A polar, exposed sheet is difficult to bind, because its groups are already well solvated and each one buried needs a partner in place of water. This site on a lipocalin-like domain-containing protein from Bacteroidaceae posed that problem to an antibody Fv, with its mixture of strands, acidic loop residues and a helix bearing both charges.

Target sequence: MKLFTYTLILLYFYIFSSCKGDSSNSAPFDGVFVTESGIKFELKEDSTTLILFDDTLNYEGVWSIHHTNESEYANIEFAGKPDYYYLKDKKIYRSKREMESDWMGTKIQYLN

Starting Fv: VH: QVQLVQSGAEVKKPGASVKVSCKASGYNIKKAFYHWVRQAPGQGLEWMGYILPTSGYIKYNEKFKGKATMTSDTSASTAYMELSSLRSDDTAVYYCARSQLKYNYFDYWGQGTTVTVSS VL: DIVMTQSPSTLSASVGDRVTITCKASQSVDLNLAWYQQKPGKAPKLLISDASKLQSGVPSRFSGSGSGTEFTLTISSLQPDDFATYFCQQYEDFPWTFGQGTKLEIK

Structure prediction before any mutation:
């Protein structure tokens, strides 16, 4: 419950800072977004993440910028487990291989 | 100037523990990741894990889970690593290293702390 | 774990020589690779990040190239200060791992 309350305060702040619809919407990764299935992610400026599955289940982690030959992606750690999310081109993937082949990606929408 | 200064050399017997400190200066300790890297005599470098002081998030290399405990004290601008149940093969130089937020390579390193475990 | 293998393990060269050190990954690390220089008794120093991005204050005779599984560090004209051990490091997937090192010695 404490983590949920903390998330709401930070979510409100980031929503105001992410209001422009230009190249910054597609490039920086920082911010709050929701997947088509309703999972919320917060990628914070301090490299921390919060993943909110519903009102009662959330996970804390970190994220970092990784590079391919032609693009950047965010590597999102999940509660210190070997499970990772990969964020590229407004889609989130469950494995590096799926990201590389653009297969099984879930579309995301940054919140205004 | 960004600088990481580590505690001095330690000589320990098997079974003891040791706590190595890494004091940061020239920047806000909450604005970086702190990594620990070991170098056994005549060998290469092994990444042991990191701590992010801003949130307390810690990630260990599985090889060192249970052996190493990483902590930080933001008011003292210091990161710590404690090694428990020391064995002779824990003899190494232990480095702290910094990576900037969002990045995973080490732009500043401490001078290293030699830990010697003699039977 | 991603295994990083450097070659050669030891390299003898003279001041003024062009030197190439190779780092091979057991699986693709894309561009998520750094190079470090370490002198005896000293901590490593970052030279290159993201395979080819030269760090501030590092001489331009150092360059990096490669992607995926094969990477090179090149010193275009060796200086006396360049005799050291060089390490690559991948940051594609945990645990992050280093190559075993390449010792560059004066001929």
């Amino acid at each position: 419950m404490k983590l949920f309350t903390y998330t709401l305060i930070l979510l409100y702040f980031y929503i105001f800072s992410s209001c422009k619809g230009d190249s910054s919407n597609s490039a920086p990764f920082d911010g709050v977004f929701v997947t088509e299935s309703g999972i919320k992610f917060e990628l914070k400026e301090d490299s921390t993440t919060l993943i909110l599955f519903d009102d009662t289940l959330n996970y804390e982690g970190v994220w970092s910028i990784h590079h391919t030959n032609e693009s950047e992606y965010a590597n999102i750690e999940f509660a210190g487990k070997p499970d990772y999310y990969y964020l590229k081109d407004k889609k989130i993937y469950r494995s590096k291989r799926e990201m590389e082949s653009d297969w099984m990606g879930t579309k995301i929408q940054y919140l205004n | 100037q960004v600088q990481l200064v580590q505690s001095g050399a330690e000589v320990k017997k098997p079974g003891a523990s040791v706590k190595v400190s890494c004091k940061a200066s020239g920047y806000n300790i909450k604005k970086a990741f702190y990594h620990w890297v070991r170098q056994a005599p005549g060998q290469g470098l092994e990444w042991m894990g990191y701590i992010l002081p801003t949130s307390g998030y810690i990630k260990y290399n599985e090889k060192f889970k249970g052996k190493a405990t990483m902590t930080s004290d933001t008011s003292a601008s210091t990161a710590y690593m404690e090694l428990s149940s020391l064995r002779s093969d824990d003899t190494a130089v232990y480095y702290c290293a910094r990576s900037q937020l969002k990045y995973n390579y080490f732009d500043y390193w401490g001078q290293g702390t030699t830990v010697t475990v003699s039977s | 774990d991603i295994v990083m293998t450097q070659s050669p393990s030891t390299l003898s060269a003279s001041v003024g020589d062009r030197v190439t050190i190779t780092c091979k990954a057991s699986q693709s690390v894309d561009l998520n690779l750094a190079w470090y220089q370490q002198k005896p008794g000293k901590a490593p120093k970052l030279l290159i990040s993201d395979a080819s991005k030269l760090q501030s204050g590092v001489p331009s005779r150092f360059s990096g190239s490669g992607s995926g599984t094969e990477f090179t560090l090149t010193i275009s004209s060796l200086q006396p200060d360049d005799f050291a051990t060089y390490f690559c490091q991948q940051y594609e997937d945990f645990p992050w791992t280093f190559g075993q090192g390449t010792k560059l010695e004066i001929k």

Residues were numbered sequentially along each chain. All structures and binding effects were computed estimates that would need confirming by experiment.

In the starting model, the heavy chain covered target Glu45 to Ser47 and the strand around Ile65, while the light chain met target His66 to Asn69, Tyr84 and the helix at Lys96. This design was the first lead, and each mutant was made from and compared with the current lead.

Light-chain Asp30 to Tyr and Leu31 to Asn gave a mutant predicted to bind about as well as the current lead. Tyr30 exchanged a salt bridge with target Lys96 for packing against Tyr73 and a hydrogen bond to Glu100, whose charge had lain close to the aspartate. Asn31 kept the backbone bond to target His67 but traded some packing for a hydrogen bond to the Thr68 backbone. Gains and losses may have cancelled, and neither replacement was kept.

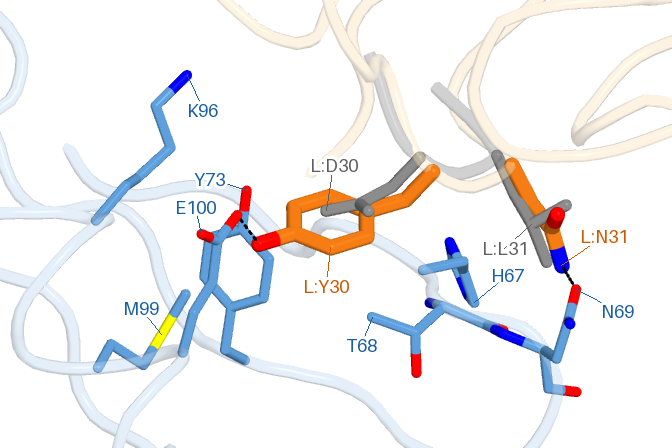
Light-chain Asp30 to Tyr and Leu31 to Asn near target His67, Thr68 and Glu100, with old side chains gray, new ones orange and target residues blue. Here and below, any dashes link polar atoms that lie close in one sampled model; the discussion ignores those that don't recur across predictions.

With heavy-chain Tyr103 to Gln and light-chain Tyr91 to Arg, the modelled complex stayed about as strong as before. Gln103 largely gave up the ring's packing against target Ile65, while Arg91 hydrogen-bonded to that residue's backbone and to His66, previously reached by the Tyr91 backbone. Polar contacts perhaps offset the lost packing, and the lead stood.

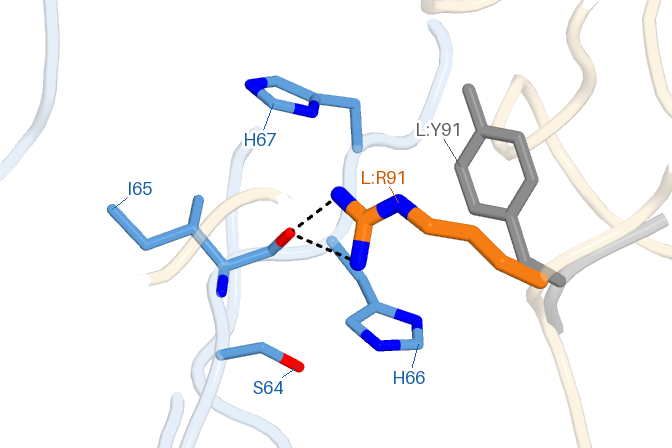
Light-chain Tyr91 to Arg beside target Ile65 and His66.

In the mutant carrying heavy-chain Ile29 to Phe and Thr54 to Lys, predicted recognition was poorer. Neither residue at position 29 held a stable contact with the target, and Lys54 added a salt bridge to the existing packing against target Asp46. These contacts did not explain the decline, and the pair was dropped.

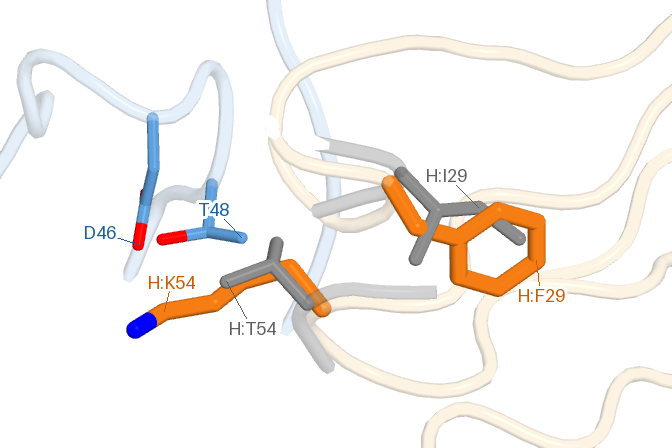
Heavy-chain Thr54 to Lys and Ile29 to Phe, with target Asp46 and Thr48.

With light-chain Leu31 to Ala and Asp50 to Ser included, the Fv was expected to outbind the current lead. Ala31 no longer lay against target Asn69 but preserved the backbone bond to His67 and packing with His67 and Thr68. Ser50 only grazed target His67, where the aspartate had rested. Smaller side chains may have eased the fit, and a salt bridge appeared between heavy-chain Lys59 and target Glu77. Both replacements were carried forward.

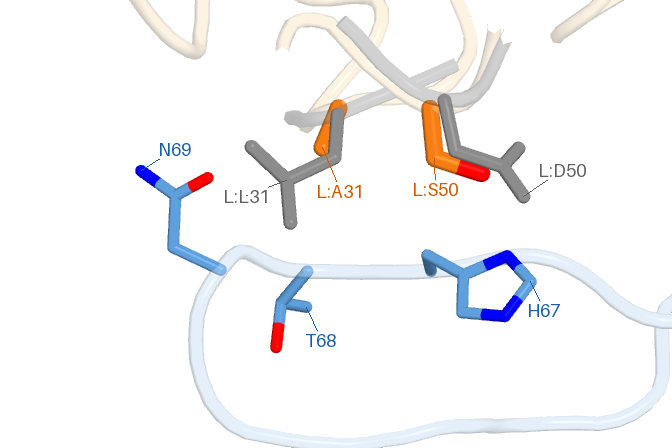
Light-chain Leu31 to Ala and Asp50 to Ser beside target His67, Thr68 and Asn69.

Light-chain Ala31 to Asp and Tyr91 to Leu produced far weaker predicted binding than the current lead. Asp31 lost the backbone bond to target His67 and the contact with Thr68, and Leu91 lost the backbone bond to target His66. The light chain had probably loosened its hold on this strand, and the mutant was discarded.

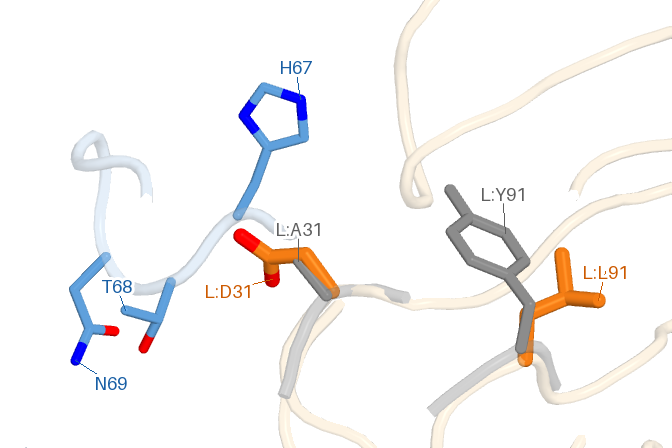
Light-chain Ala31 to Asp and Tyr91 to Leu, with target His67, Thr68 and Asn69.

Owing to heavy-chain Leu101 to Asn and light-chain Ala31 to Gln, the complex was predicted to weaken. Asn101 lay against target Asp46 as leucine had. Gln31 retained the bond to target His67 but left Thr68 and hydrogen-bonded to the Asn69 backbone. The new amides may not have repaid the cost of shedding water, and neither was retained.

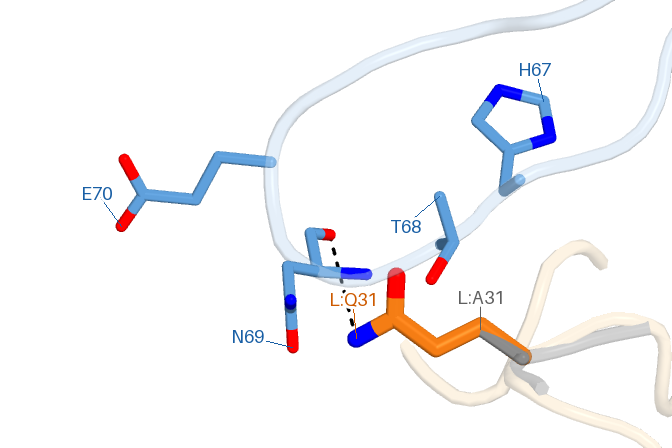
Light-chain Ala31 to Gln near target His67, Thr68 and Asn69.

In the mutant combining heavy-chain Lys102 to Gly with light-chain Ala31 to Leu, computed recognition was far poorer. No reliable bound arrangement emerged, so new contacts could not be assigned. Lys102 had formed a salt bridge with target Asp30, rested against Glu45, Trp63 and Ile65, and bonded through its backbone to Ser47 and Ile65. Glycine plausibly removed that support and loosened the loop, although the leucine may have contributed. The lead was unchanged.

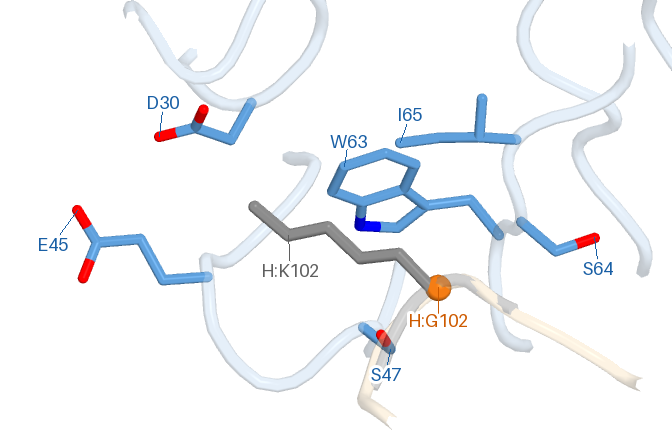
Heavy-chain Lys102 to Gly, with target Asp30, Glu45, Trp63 and Ile65.

When heavy-chain Leu101 to Lys and light-chain Phe94 to Asn were included, the Fv was expected to fall far short of the current lead. Lys101 kept contact with target Asp46 and gained a salt bridge to Glu45, but Asn94 lost both the packing and the backbone bond to target Tyr84. The new ion pair apparently could not compensate, and the mutant was set aside.

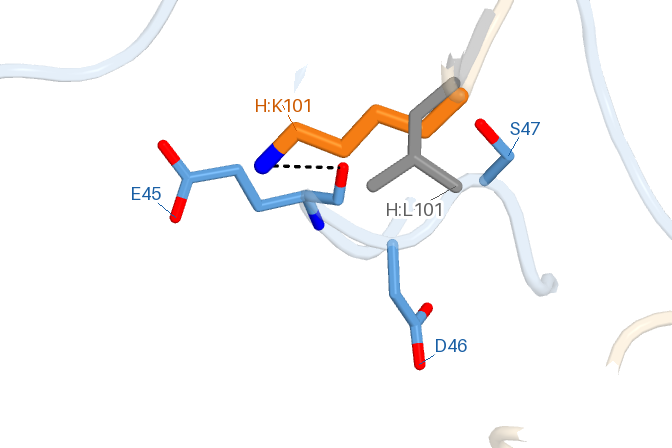
Heavy-chain Leu101 to Lys beside target Glu45, Asp46 and Ser47.

The mutant with heavy-chain Lys102 to Tyr and light-chain Asp93 to Glu was predicted to bind about as well as the current lead. Tyr102 lost the salt bridge to target Asp30 but preserved the packing and backbone bonds, adding a hydrogen bond to the Glu45 backbone. Glu93 largely withdrew from target Tyr84. Neither was adopted, but the result suggested that bulk at position 102 mattered more than charge.

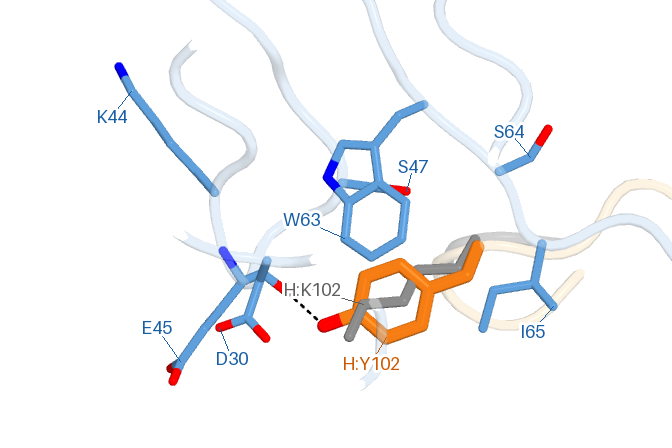
Heavy-chain Lys102 to Tyr among target Asp30, Glu45, Trp63 and Ile65.

After heavy-chain Lys59 to Asn and Asn104 to His, the computed strength of the complex was about the same. Asn59 replaced the salt bridge to target Glu77 with a hydrogen bond, and His104 gave up the bond to target Ser64. Neither original interaction seemed indispensable, and the lead stood.

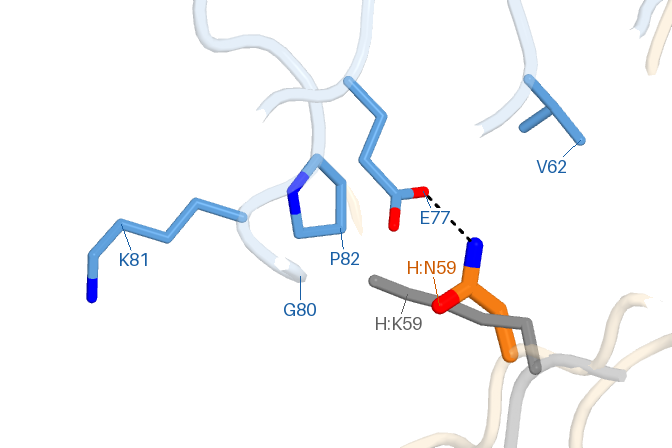
Heavy-chain Lys59 to Asn near target Val62 and Glu77.

In the mutant bearing heavy-chain Thr54 to Lys and light-chain Ser50 to Asp, predicted recognition was intact. Lys54 again paired with target Asp46, and the restored Asp50 packed against and hydrogen-bonded to target His67. Such polar contacts may have done little more than replace water, and the pair was not kept.

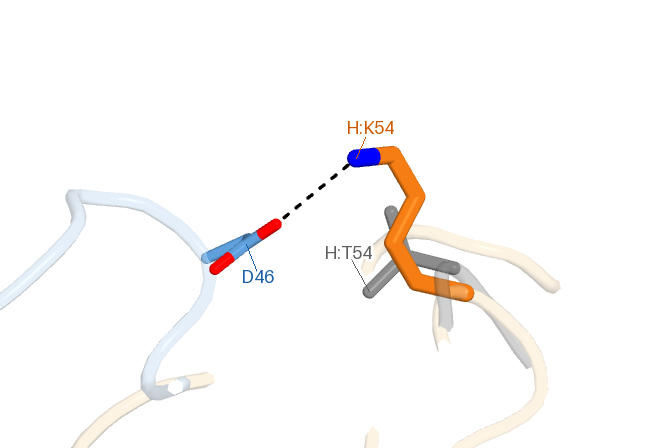
Heavy-chain Thr54 to Lys beside target Asp46.

With heavy-chain Ile29 to Phe and light-chain Asp30 to Met in place, the Fv was expected to outbind the current lead. Phe29 again had no stable target contact. The aspartate had paired with target Lys96 while sitting near the like charge of Glu100, whereas methionine lay against both, as well as Thr68 and Tyr73. A neutral, flexible chain plausibly suited this mixed-charge patch, although its effect was not isolated. Both replacements entered the lead.

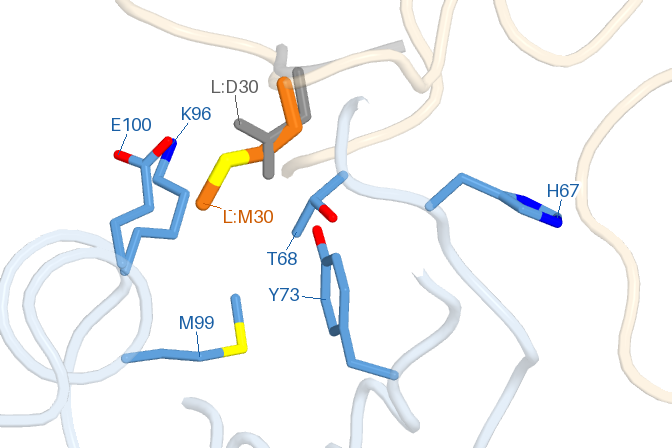
Light-chain Asp30 to Met among target Thr68, Tyr73, Lys96 and Glu100.

Heavy-chain Asn104 to Thr and light-chain Met30 to Lys gave a mutant predicted to bind far worse than the current lead. Thr104 lost hydrogen bonds to target Ser64 and His66. Lys30 gained a salt bridge to target Glu100 but left Lys96, which also lost its bond to the light-chain Ser28 backbone. Repulsion between the lysines may have contributed, and the mutant was rejected.

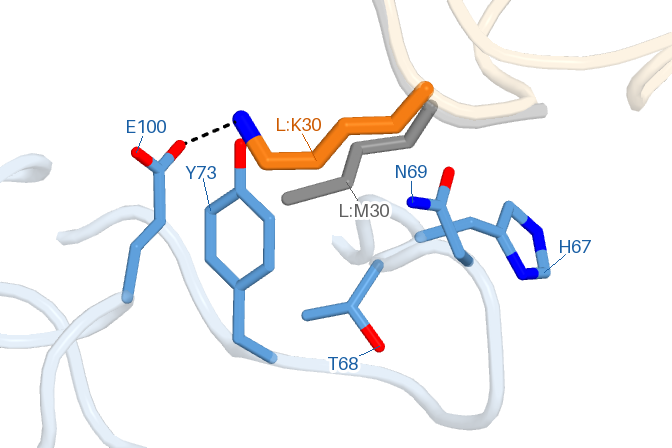
Light-chain Met30 to Lys near target Tyr73 and Glu100, with the old binder laid onto the new pose.

Owing to light-chain Met30 to His and Phe94 to Arg, the modelled complex weakened. His30 hydrogen-bonded to target Glu100 but no longer rested against Tyr73 or Lys96. Arg94 exchanged aromatic packing for a salt bridge to target Glu77 and a hydrogen bond to Tyr84. Polar links seemed a poor substitute for packing here, and neither replacement was kept.

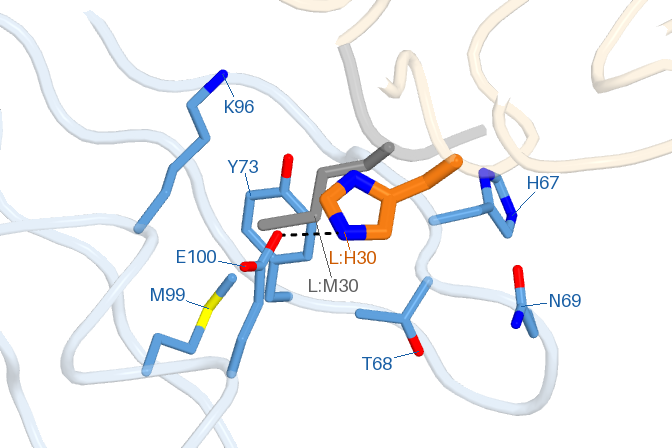
Light-chain Met30 to His among target Tyr73, Lys96 and Glu100.

In the mutant with heavy-chain Leu101 to Thr and light-chain Ala31 to Gly, computed recognition was poorer. Thr101 kept contact with target Asp46 and added a hydrogen bond to the Glu45 backbone. Gly31 preserved the backbone bond to target His67 but lost the packing against His67 and Thr68, suggesting that alanine's methyl group had been useful. The lead was retained.

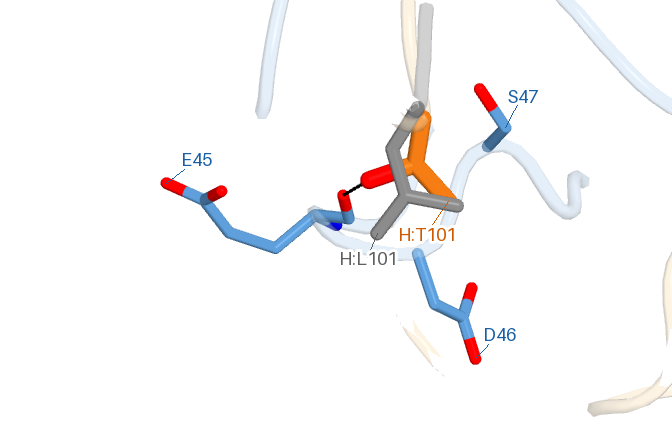
Heavy-chain Leu101 to Thr beside target Glu45, Asp46 and Ser47.

Once heavy-chain Phe33 to Gln and light-chain Tyr91 to His were included, the Fv was predicted to outbind the current lead. Gln33 hydrogen-bonded to target Ser47, where phenylalanine had only packed, plausibly a better match for a polar residue. His91 lost the backbone bond to target His66, and heavy-chain Asn104 lost its bonds to target Ser64 and His66, so the contacts explained the gain only in part. Both replacements were carried forward.

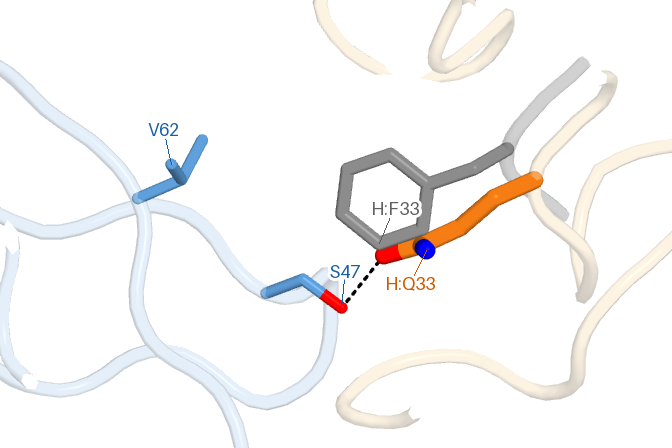
Heavy-chain Phe33 to Gln near target Ser47 and Val62.

Heavy-chain Gln33 to Thr and Ser55 to Lys left predicted binding about level with the current lead. Thr33 lost the bond to target Ser47. Lys55 settled against target Thr48, which serine had merely brushed, but approached the like charge of Lys44. The added packing may have offset these costs, and the lead stood.

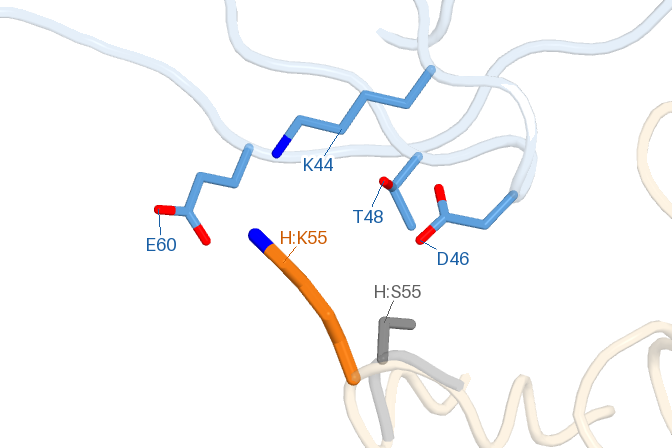
Heavy-chain Ser55 to Lys near target Lys44 and Thr48.

With heavy-chain Tyr103 to Arg and light-chain Ser28 to Asp, the modelled complex remained about as strong as before. Arg103 lay against target Ile65 as tyrosine had, and Asp28 kept the backbone bond to target Lys96 despite nearing Glu100. The preserved contacts probably accounted for this tolerance, and neither replacement was adopted.

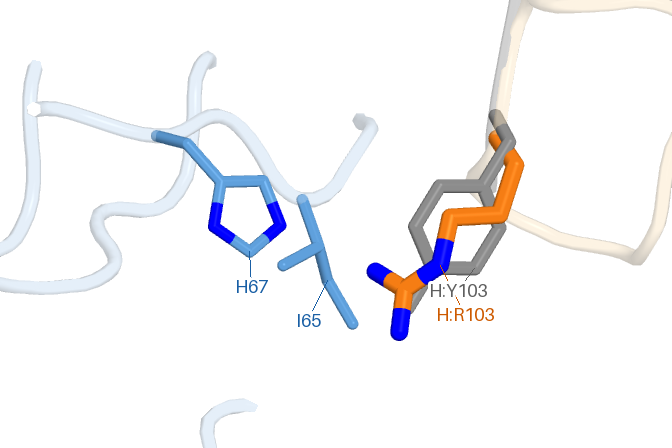
Heavy-chain Tyr103 to Arg beside target Ile65 and His67.

The best design therefore carried heavy-chain Phe29 and Gln33 with light-chain Met30, Ala31, Ser50 and His91. Its interface was modelled with confidence, and its predicted binding was far better than that of the start.

Final Fv: VH: QVQLVQSGAEVKKPGASVKVSCKASGYNFKKAQYHWVRQAPGQGLEWMGYILPTSGYIKYNEKFKGKATMTSDTSASTAYMELSSLRSDDTAVYYCARSQLKYNYFDYWGQGTTVTVSS VL: DIVMTQSPSTLSASVGDRVTITCKASQSVMANLAWYQQKPGKAPKLLISSASKLQSGVPSRFSGSGSGTEFTLTISSLQPDDFATYFCQQHEDFPWTFGQGTKLEIK

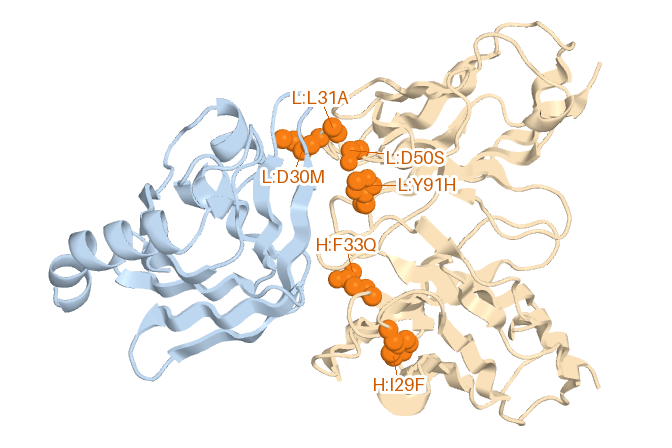
The final complex, with the target pale blue, the binder pale orange and side chains that differ from the start as orange spheres.

Because replacements came in pairs, preferences at single positions remained inferences. The predictions favored a binder that held the target strand through backbone bonds, from heavy-chain position 102 to target Ile65 and from light-chain position 31 to target His67. The former appeared to need a large side chain, lysine or tyrosine, and the latter fared best with alanine. They also favored neutral, flexible methionine at light-chain 30 between target Lys96 and Glu100, phenylalanine at light-chain 94 near target Tyr84, and a polar residue at heavy-chain 33 near target Ser47. Light-chain Asn32 and Glu92, never varied, supplied further bonds around target His66, His67 and Tyr73.

The predictions disfavored mutants with glycine at either backbone anchor, aspartate or glutamine at light-chain 31, lysine or histidine at light-chain 30, or a polar residue at light-chain 94. An added salt bridge was no guarantee of better predicted binding, particularly when existing packing was lost alongside it.